Fitting a minibinder to a polyketide cyclase

An arginine juts from a helix of this polyketide cyclase from Actinomycetes, offering a binder both a charged tip and a long stem to lean against. Around it lie hydrophobic helix residues and a loop bearing a tyrosine and two alanines.

The target's sequence is: MGVSGHRVEASRVMSVDPDAAFARLMNARLTDVFTRRYAAMPAVTDVTDQPGDWGVVGQTRTIVLADGGRLRETLTEIERPHHFAYRLDEIEGPLRHFVRTIDGAWTIAPHDEGARIGWAWTFYPKTSPARLTTSVIGRMWMGYAERALTELEAILTRD

The starting minibinder, 63 residues long, is: MTELERLIKMLEALLKELLEAEAEAELEDNPEIETVTNTFTHNFTPDGEPYTITVTVTKRRKN

The two are predicted to dock like this:
């Protein structure tokens, strides 16, 4: 049996067209969304090694963190216009001691005249003892996600 | 220091950062509050032996 993961999720209803939201979220600059650190969760300062337009399963890119860390992101699933998923691995940031990989997912669902934008992570601990930290890291993620969704809402509802 | 003891010390450091961030967010969200004190107490049994972690932080509004 593999080590089970710890799931966290957040969502927000935004005044955006659901189809447009998917495309804009897929192509959002991560440096515009993840601008604010929360505890040990750093802002994103750069994205490198992206081999063209983002949106093909199997594409990878490097996320550069404000504390000098790095993550590799691999796009793992796309169901236009309402879902895409990715994996974060090769973690060289502040979570490197606690987390081996992260599965991430975004969902877009119609909600009234707008959309519910959902974001979820599942943390897979680096070792069995590292499981002690997953709930604390998840709580950090909840604050980080609040900040990120606030920035994303501003981006998606601008203009 | 054992591997478990090292992880517990790292967890305590992580909790301190979390509680400081939560306190700062609470101050940001509540302009009428001058000071926030956050405490976390957690009991767990990582290897069948009980451990208790208690972390307290206090943040004061900066002018």
């Amino acid at each position: 049996m593999g080590v089970s993961g710890h799931r966290v999720e957040a969502s927000r209803v935004m005044s955006v067209d659901p189809d447009a939201a998917f495309a804009r979220l897929m192509n959002a600059r991560l440096t515009d969304v993840f601008t604010r650190r929360y505890a040990a969760m750093p802002a994103v300062t750069d994205v490198t090694d992206q081999p063209g337009d983002w949106g093909v399963v199997g594409q990878t890119r490097t996320i550069v963190l404000a504390d000098g860390g790095r993550l590799r992101e691999t796009l793992t699933e796309i169901e236009r216009p309402h879902h895409f998923a990715y994996r974060l691995d090769e973690i060289e940031g502040p979570l490197r001691h606690f987390v081996r990989t992260i599965d991430g997912a975004w969902t877009i669902a119609p909600h009234d005249e707008g959309a519910r934008i959902g974001w979820a992570w599942t943390f897979y601990p680096k070792t069995s003892p590292a499981r002690l930290t997953t709930s604390v890291i998840g709580r950090m993620w909840m604050g980080y996600a609040e900040r990120a969704l606030t920035e994303l809402e501003a981006i998606l509802t601008r203009d | 220091m054992t591997e478990l003891e090292r992880l517990i010390k790292m967890l305590e450091a992580l909790l301190k950062e979390l509680l400081e961030a939560e306190a700062e967010a609470e101050l940001e969200d509540n302009p009428e509050i001058e000071t926030v004190t956050n405490t976390f107490t957690h009991n767990f049994t990582p290897d069948g032996e009980p451990y208790t972690i208690t972390v307290t932080v206090t943040k004061r509004r900066k002018n």

That arginine is the target's R139. The binder lays its first helix across the site, with a strand alongside. Each mutant is compared with the working design, the best one so far, and every swap is in the binder. All structures and outcomes here are computed, not measured, with each effect reflecting how a structure predictor rates the interface.

What does L18->F do to a helix position that rests against the target's R139 and M140? The mutant is predicted to bind more weakly, so leucine stays. The ring adds contact with target Y38, but the binder's E22 trades its R139 salt bridge for a hydrogen bond to Y38, and its E28 loses a bridge to target R36. Those losses may outweigh the gains.

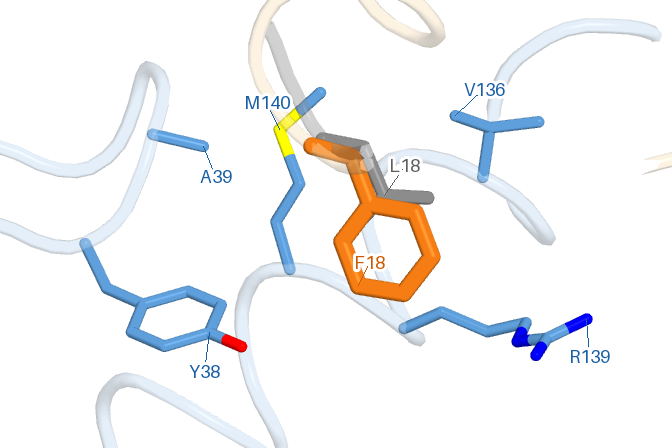
L18->F near Y38, R139 and M140, with the old side chain gray, the new one orange and target residues blue. Throughout, dashed lines are the polar contacts of just the one model drawn; the description keeps to bonds found in a majority of the models.

How does F44->Y fare on the strand, where phenylalanine meets the target's L132? Predicted binding is about the same, and the swap is dropped. Tyrosine only grazes L132, so the exact fit of this ring seems to matter little.

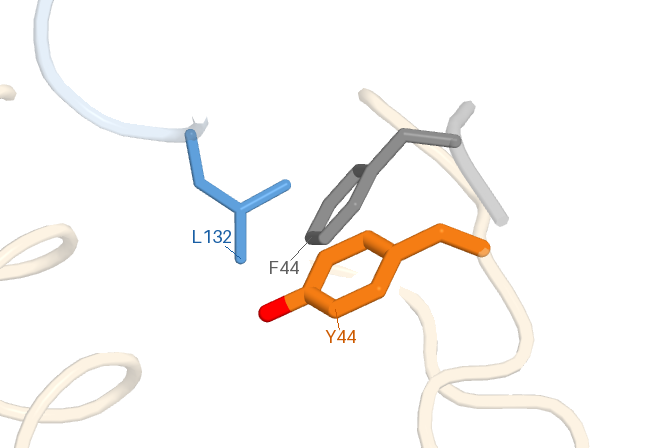
F44->Y beside the target's L132.

What about L4->I + E17->I + A21->L + E22->D? On the target, these helix residues respectively brush L132, hold A39 and the A40 backbone, nestle against Y38 and A39, and pair with R139. The combination is predicted to bind far more weakly and is set aside. No reliable pose emerges, and the blame cannot be assigned to any one swap.

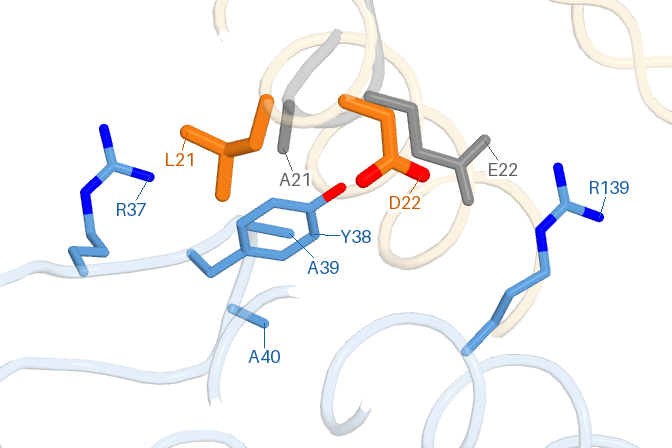
E22->D + A21->L laid onto the working design's pose, near target Y38, A39 and R139.

Does E17->S matter, given that the glutamate touches target A39 and hydrogen bonds to the backbone of A40? Modelled binding hardly moves, and glutamate stays. Serine keeps both contacts, which suggests that neither needs a long, charged side chain.

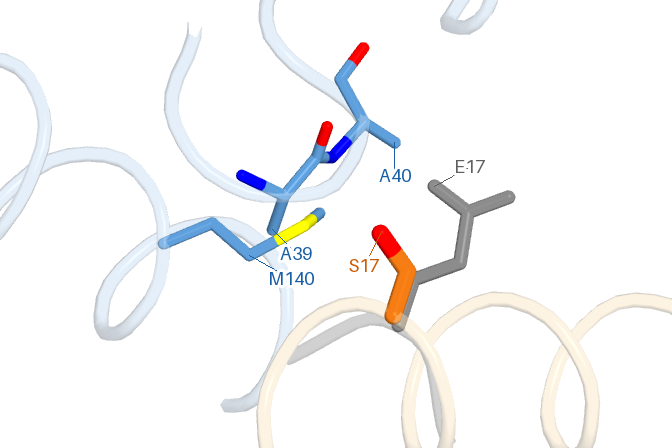
E17->S with the target's A39, A40 and M140.

What happens when E22->F replaces the salt bridge partner of target R139? The prediction is much weaker binding, so the swap is discarded. The binder cannot be placed with confidence. A plausible reason is that phenylalanine offers neither a charge nor a hydrogen-bonding group where the target presents polar partners.

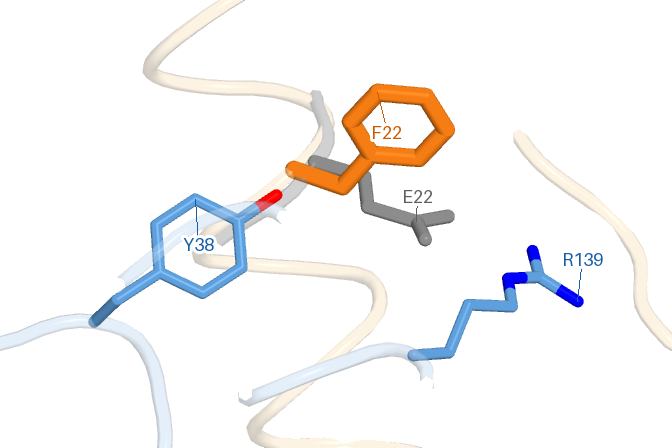
E22->F overlaid on the working design's pose, beside target Y38 and R139.

How does A21->I play out where alanine sits against the target's Y38 and A39? This mutant is predicted to bind far more weakly, and alanine remains. There is no dependable pose to inspect, but isoleucine branches right next to the backbone and may crowd the loop at close range.

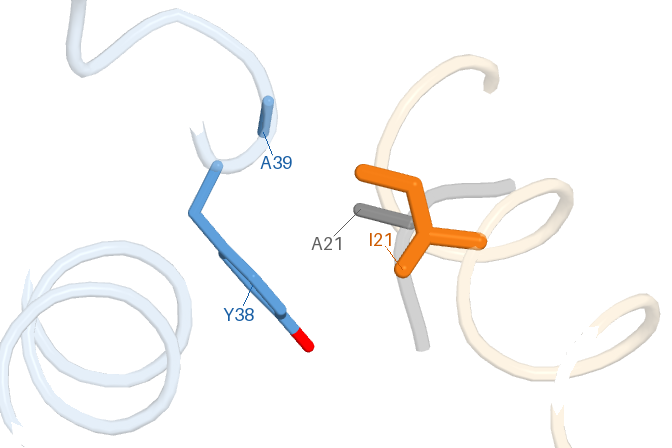
A21->I next to the target's Y38 and A39.

And A21->Y, at that same contact with target Y38 and A39? Predicted binding is essentially level, leaving the working design as it is. Tyrosine keeps both neighbors and hydrogen bonds to the target's R147 and R37 backbone, while contacts shift along the binder helix and its E28 loses the salt bridge. Size alone, then, is probably not isoleucine's problem: a side chain that branches farther out can apparently find room.

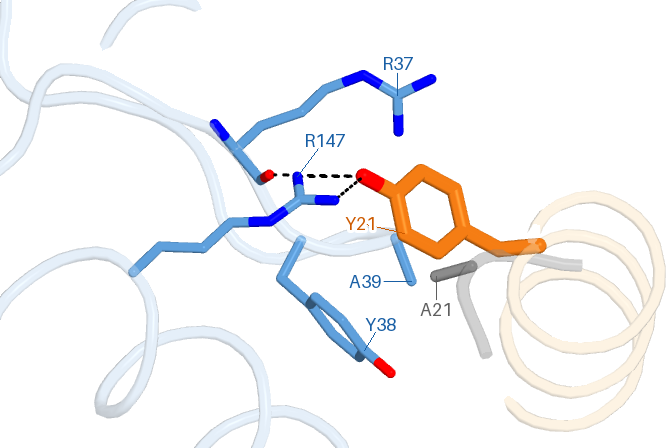
A21->Y among the target's R37, Y38, A39 and R147.

What comes of L19->K, where leucine only skims the target's R139? There is no real change in predicted affinity, and leucine is retained. Lysine brings a positive charge close to the arginine, but at this edge of the interface it may be flexible enough to soften the repulsion.

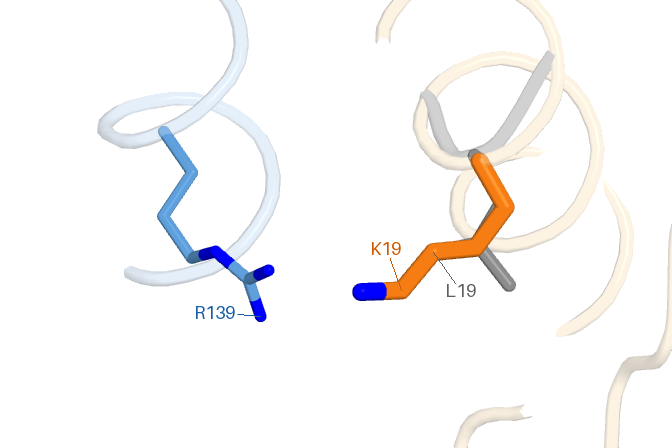
L19->K near the target's R139.

Where does L4->F + L7->K + E17->R + L18->Y lead? The old residues respectively graze target L132, touch P129, hold A39 and A40, and lie against R139 and M140. The mutant is expected to bind about as tightly as before and is not kept. The binder's F4 has no steady partner, its K7 hydrogen bonds to target T127, and its R17 bonds to the A39 backbone while nearing the like-charged R37. Its Y18 reaches target Y38, and both salt bridges vanish, as with L18->F. Gains and losses may cancel.

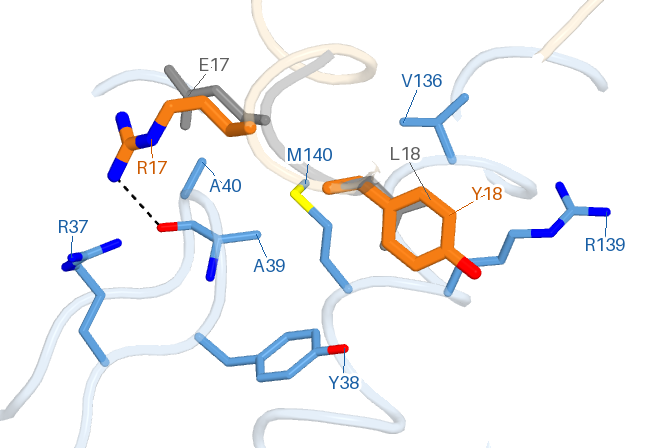
L18->Y + E17->R with target R37, Y38, A39, R139 and M140.

What does L15->M make of the helix's contact with the target's V136? It is predicted to bind far more tightly and becomes the working design. Methionine touches the same valine, so the contacts do not explain the gain. Perhaps its unbranched, flexible chain settles more comfortably against that surface.

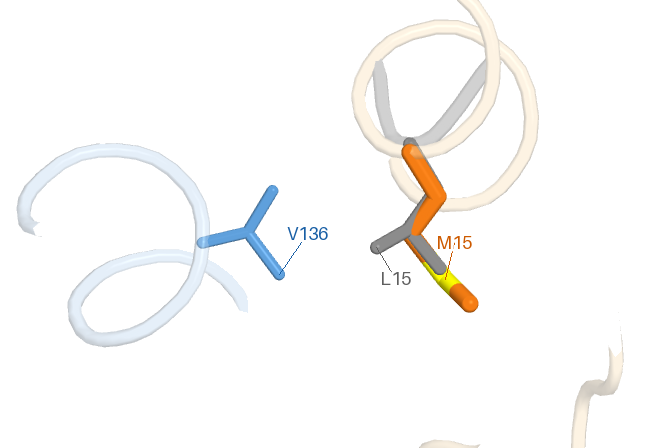
L15->M against the target's V136.

With methionine in place, how does L18->Y + L19->E + A21->V + F40->E do? The binder's L18 and F40 both meet target V136 and R139, with L18 also reaching M140; its L19 skims R139, and its A21 faces Y38 and A39. Predicted binding falls sharply, and the set is dropped. No trustworthy pose results. Valine branches as isoleucine does, making it a suspect, though this mutant cannot isolate it.

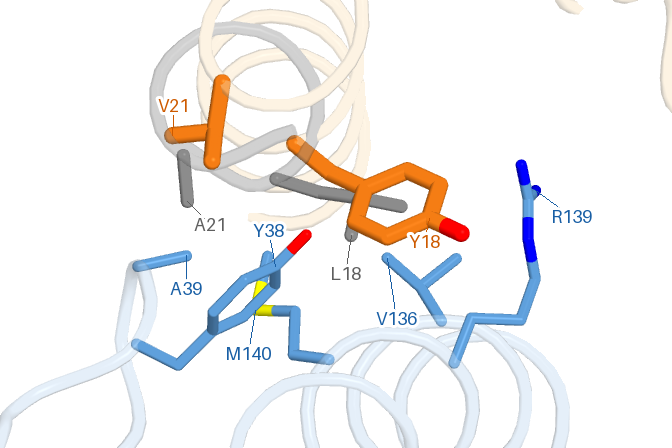
L18->Y + A21->V near target Y38, A39, V136, R139 and M140.

Does E17->M alter the hold that glutamate has on the target's A39 and A40? The computed affinity stays about level, so the swap is not adopted. Methionine lies against both alanines without the backbone hydrogen bond, apparently an even trade of polar for nonpolar contact.

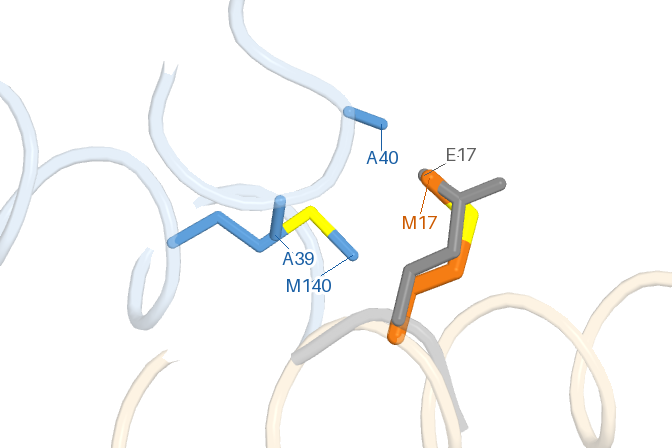
E17->M beside target A39, A40 and M140.

What follows from P46->W, where a strand proline touches the target's L132? The mutant is predicted to bind more tightly and takes over as the working design. Tryptophan covers target P129 as well as L132. That broader hydrophobic cover probably outweighs the contacts that the binder's L7, M10 and L11 lose with target P129, H97 and V136, respectively.

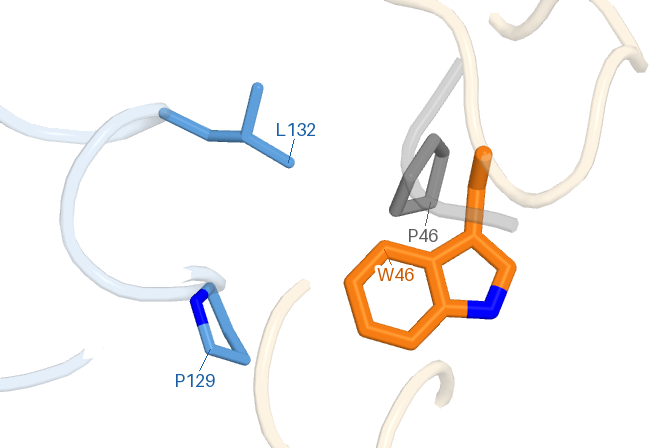
P46->W with the target's P129 and L132.

How about L7->F + M15->Q + E17->D + A21->L? In the working design these residues respectively meet target L132, rest on V136, lightly brush A39, A40 and M140, and face Y38 and A39. Much weaker binding is predicted, and none of the swaps carries forward. The pose is too uncertain to read. A polar glutamine against valine or a leucine crowding the loop could each contribute.

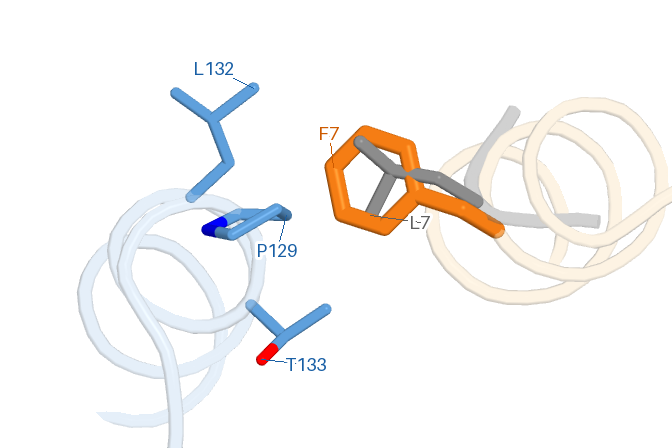
L7->F near target P129, L132 and T133.

Does I53->V, on the second strand and without any lasting target contact, make a difference? Binding is predicted to be much the same, and isoleucine stays. Valine makes no steady contact either, which likely explains the indifference.

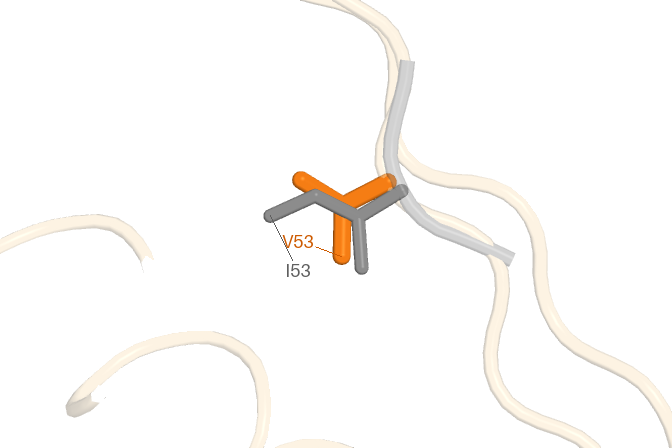
I53->V, with no target residue close enough to draw.

What is the effect of E17->M + E22->D + D29->A + F40->L? Beforehand, the binder's E17 grazes target A39, A40 and M140, its E22 pairs with R139, its D29 has no stable partner, and its F40 leans on V136 and R139. Together the swaps are predicted to bind more tightly, giving a new working design. Methionine rests on the two alanines, and aspartate hydrogen bonds to target Y38 in place of the salt bridge. The new alanine stays clear, and the leucine just brushes R139. Target V136 gains the binder's H42 and loses its L18. A firmer grip on the loop may be responsible, but no single swap earns the credit.

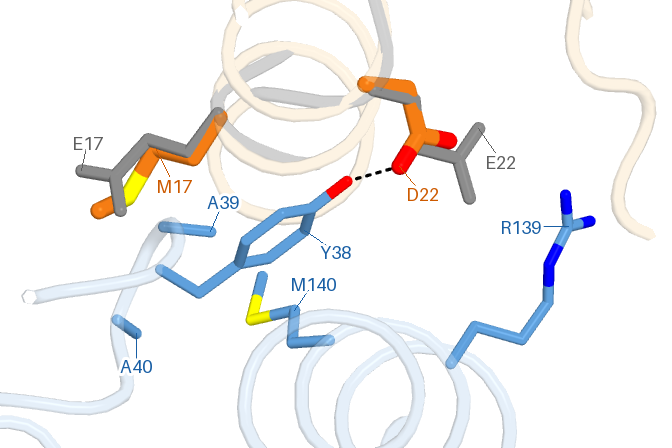
E17->M + E22->D with target Y38, A39, A40, R139 and M140.

What does D22->I do in place of the aspartate bonded to target Y38? It is predicted to bind far more weakly, so aspartate is kept. The pose shifts, isoleucine lands against target M140, and the binder's L14 loses that residue while its L7 and L11 change partners. As with phenylalanine here, removing a polar anchor seems to unsettle the helix.

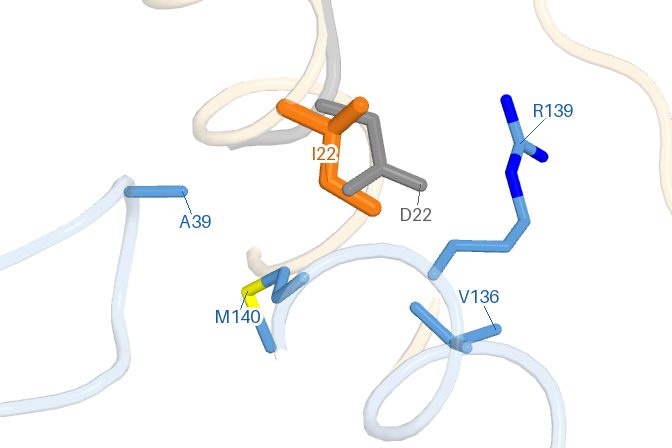
D22->I with the old binder laid onto the new pose, near target A39, V136, R139 and M140.

And what of L18->R, where leucine lies against the target's R139 and M140? Modelled binding is far weaker, and leucine holds its place. No convincing pose is found. The likely trouble is a positive charge pushed into a hydrophobic contact right beside another arginine.

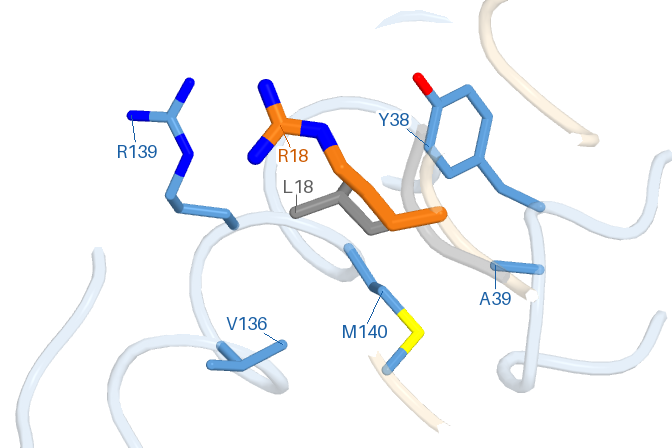
L18->R among target Y38, A39, V136, R139 and M140.

The best design overall carries L15->M + E17->M + E22->D + D29->A + F40->L + P46->W. It has a confidently modelled interface and is predicted to bind far more tightly than the start.

Its sequence is: MTELERLIKMLEALMKMLLEADAEAELEANPEIETVTNTLTHNFTWDGEPYTITVTVTKRRKN

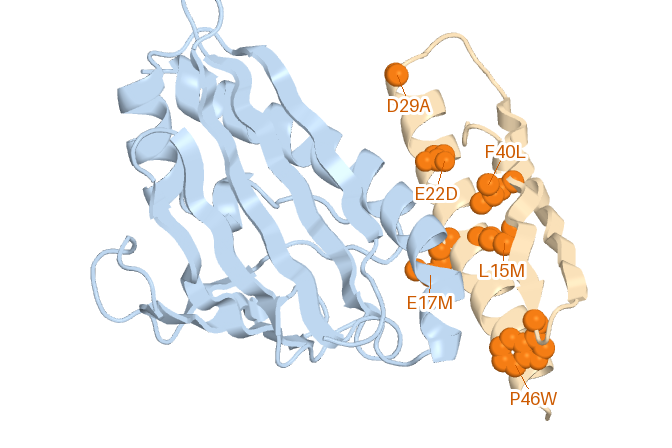
The whole final complex, with the target pale blue, the binder pale orange and side chains that differ from the start as orange spheres.

The predictions favor a binder helix with a hydrophobic face. Its L7, M10, L11 and L14 cover the target's F98, L132, T133, I137 and M140, though none is tested alone. Methionine at binder position 15, against target V136, gives the largest predicted gain, and tryptophan at 46 adds cover over target P129 and L132, next to the binder's H42 and F44. Leucine suits position 18, against target R139 and M140.

Toward the target's loop, the predictions favor an acidic residue at binder position 22, either glutamate reaching target R139 or, in the final combination, aspartate bonding to Y38. The best design also keeps its E28 paired with target R36. Alanine suffices at binder position 21, where tyrosine is tolerated, and position 17 accepts varied chemistry. The swaps to avoid are hydrophobic residues at 22, arginine or phenylalanine at 18, and isoleucine at 21, where valine and leucine are also suspect.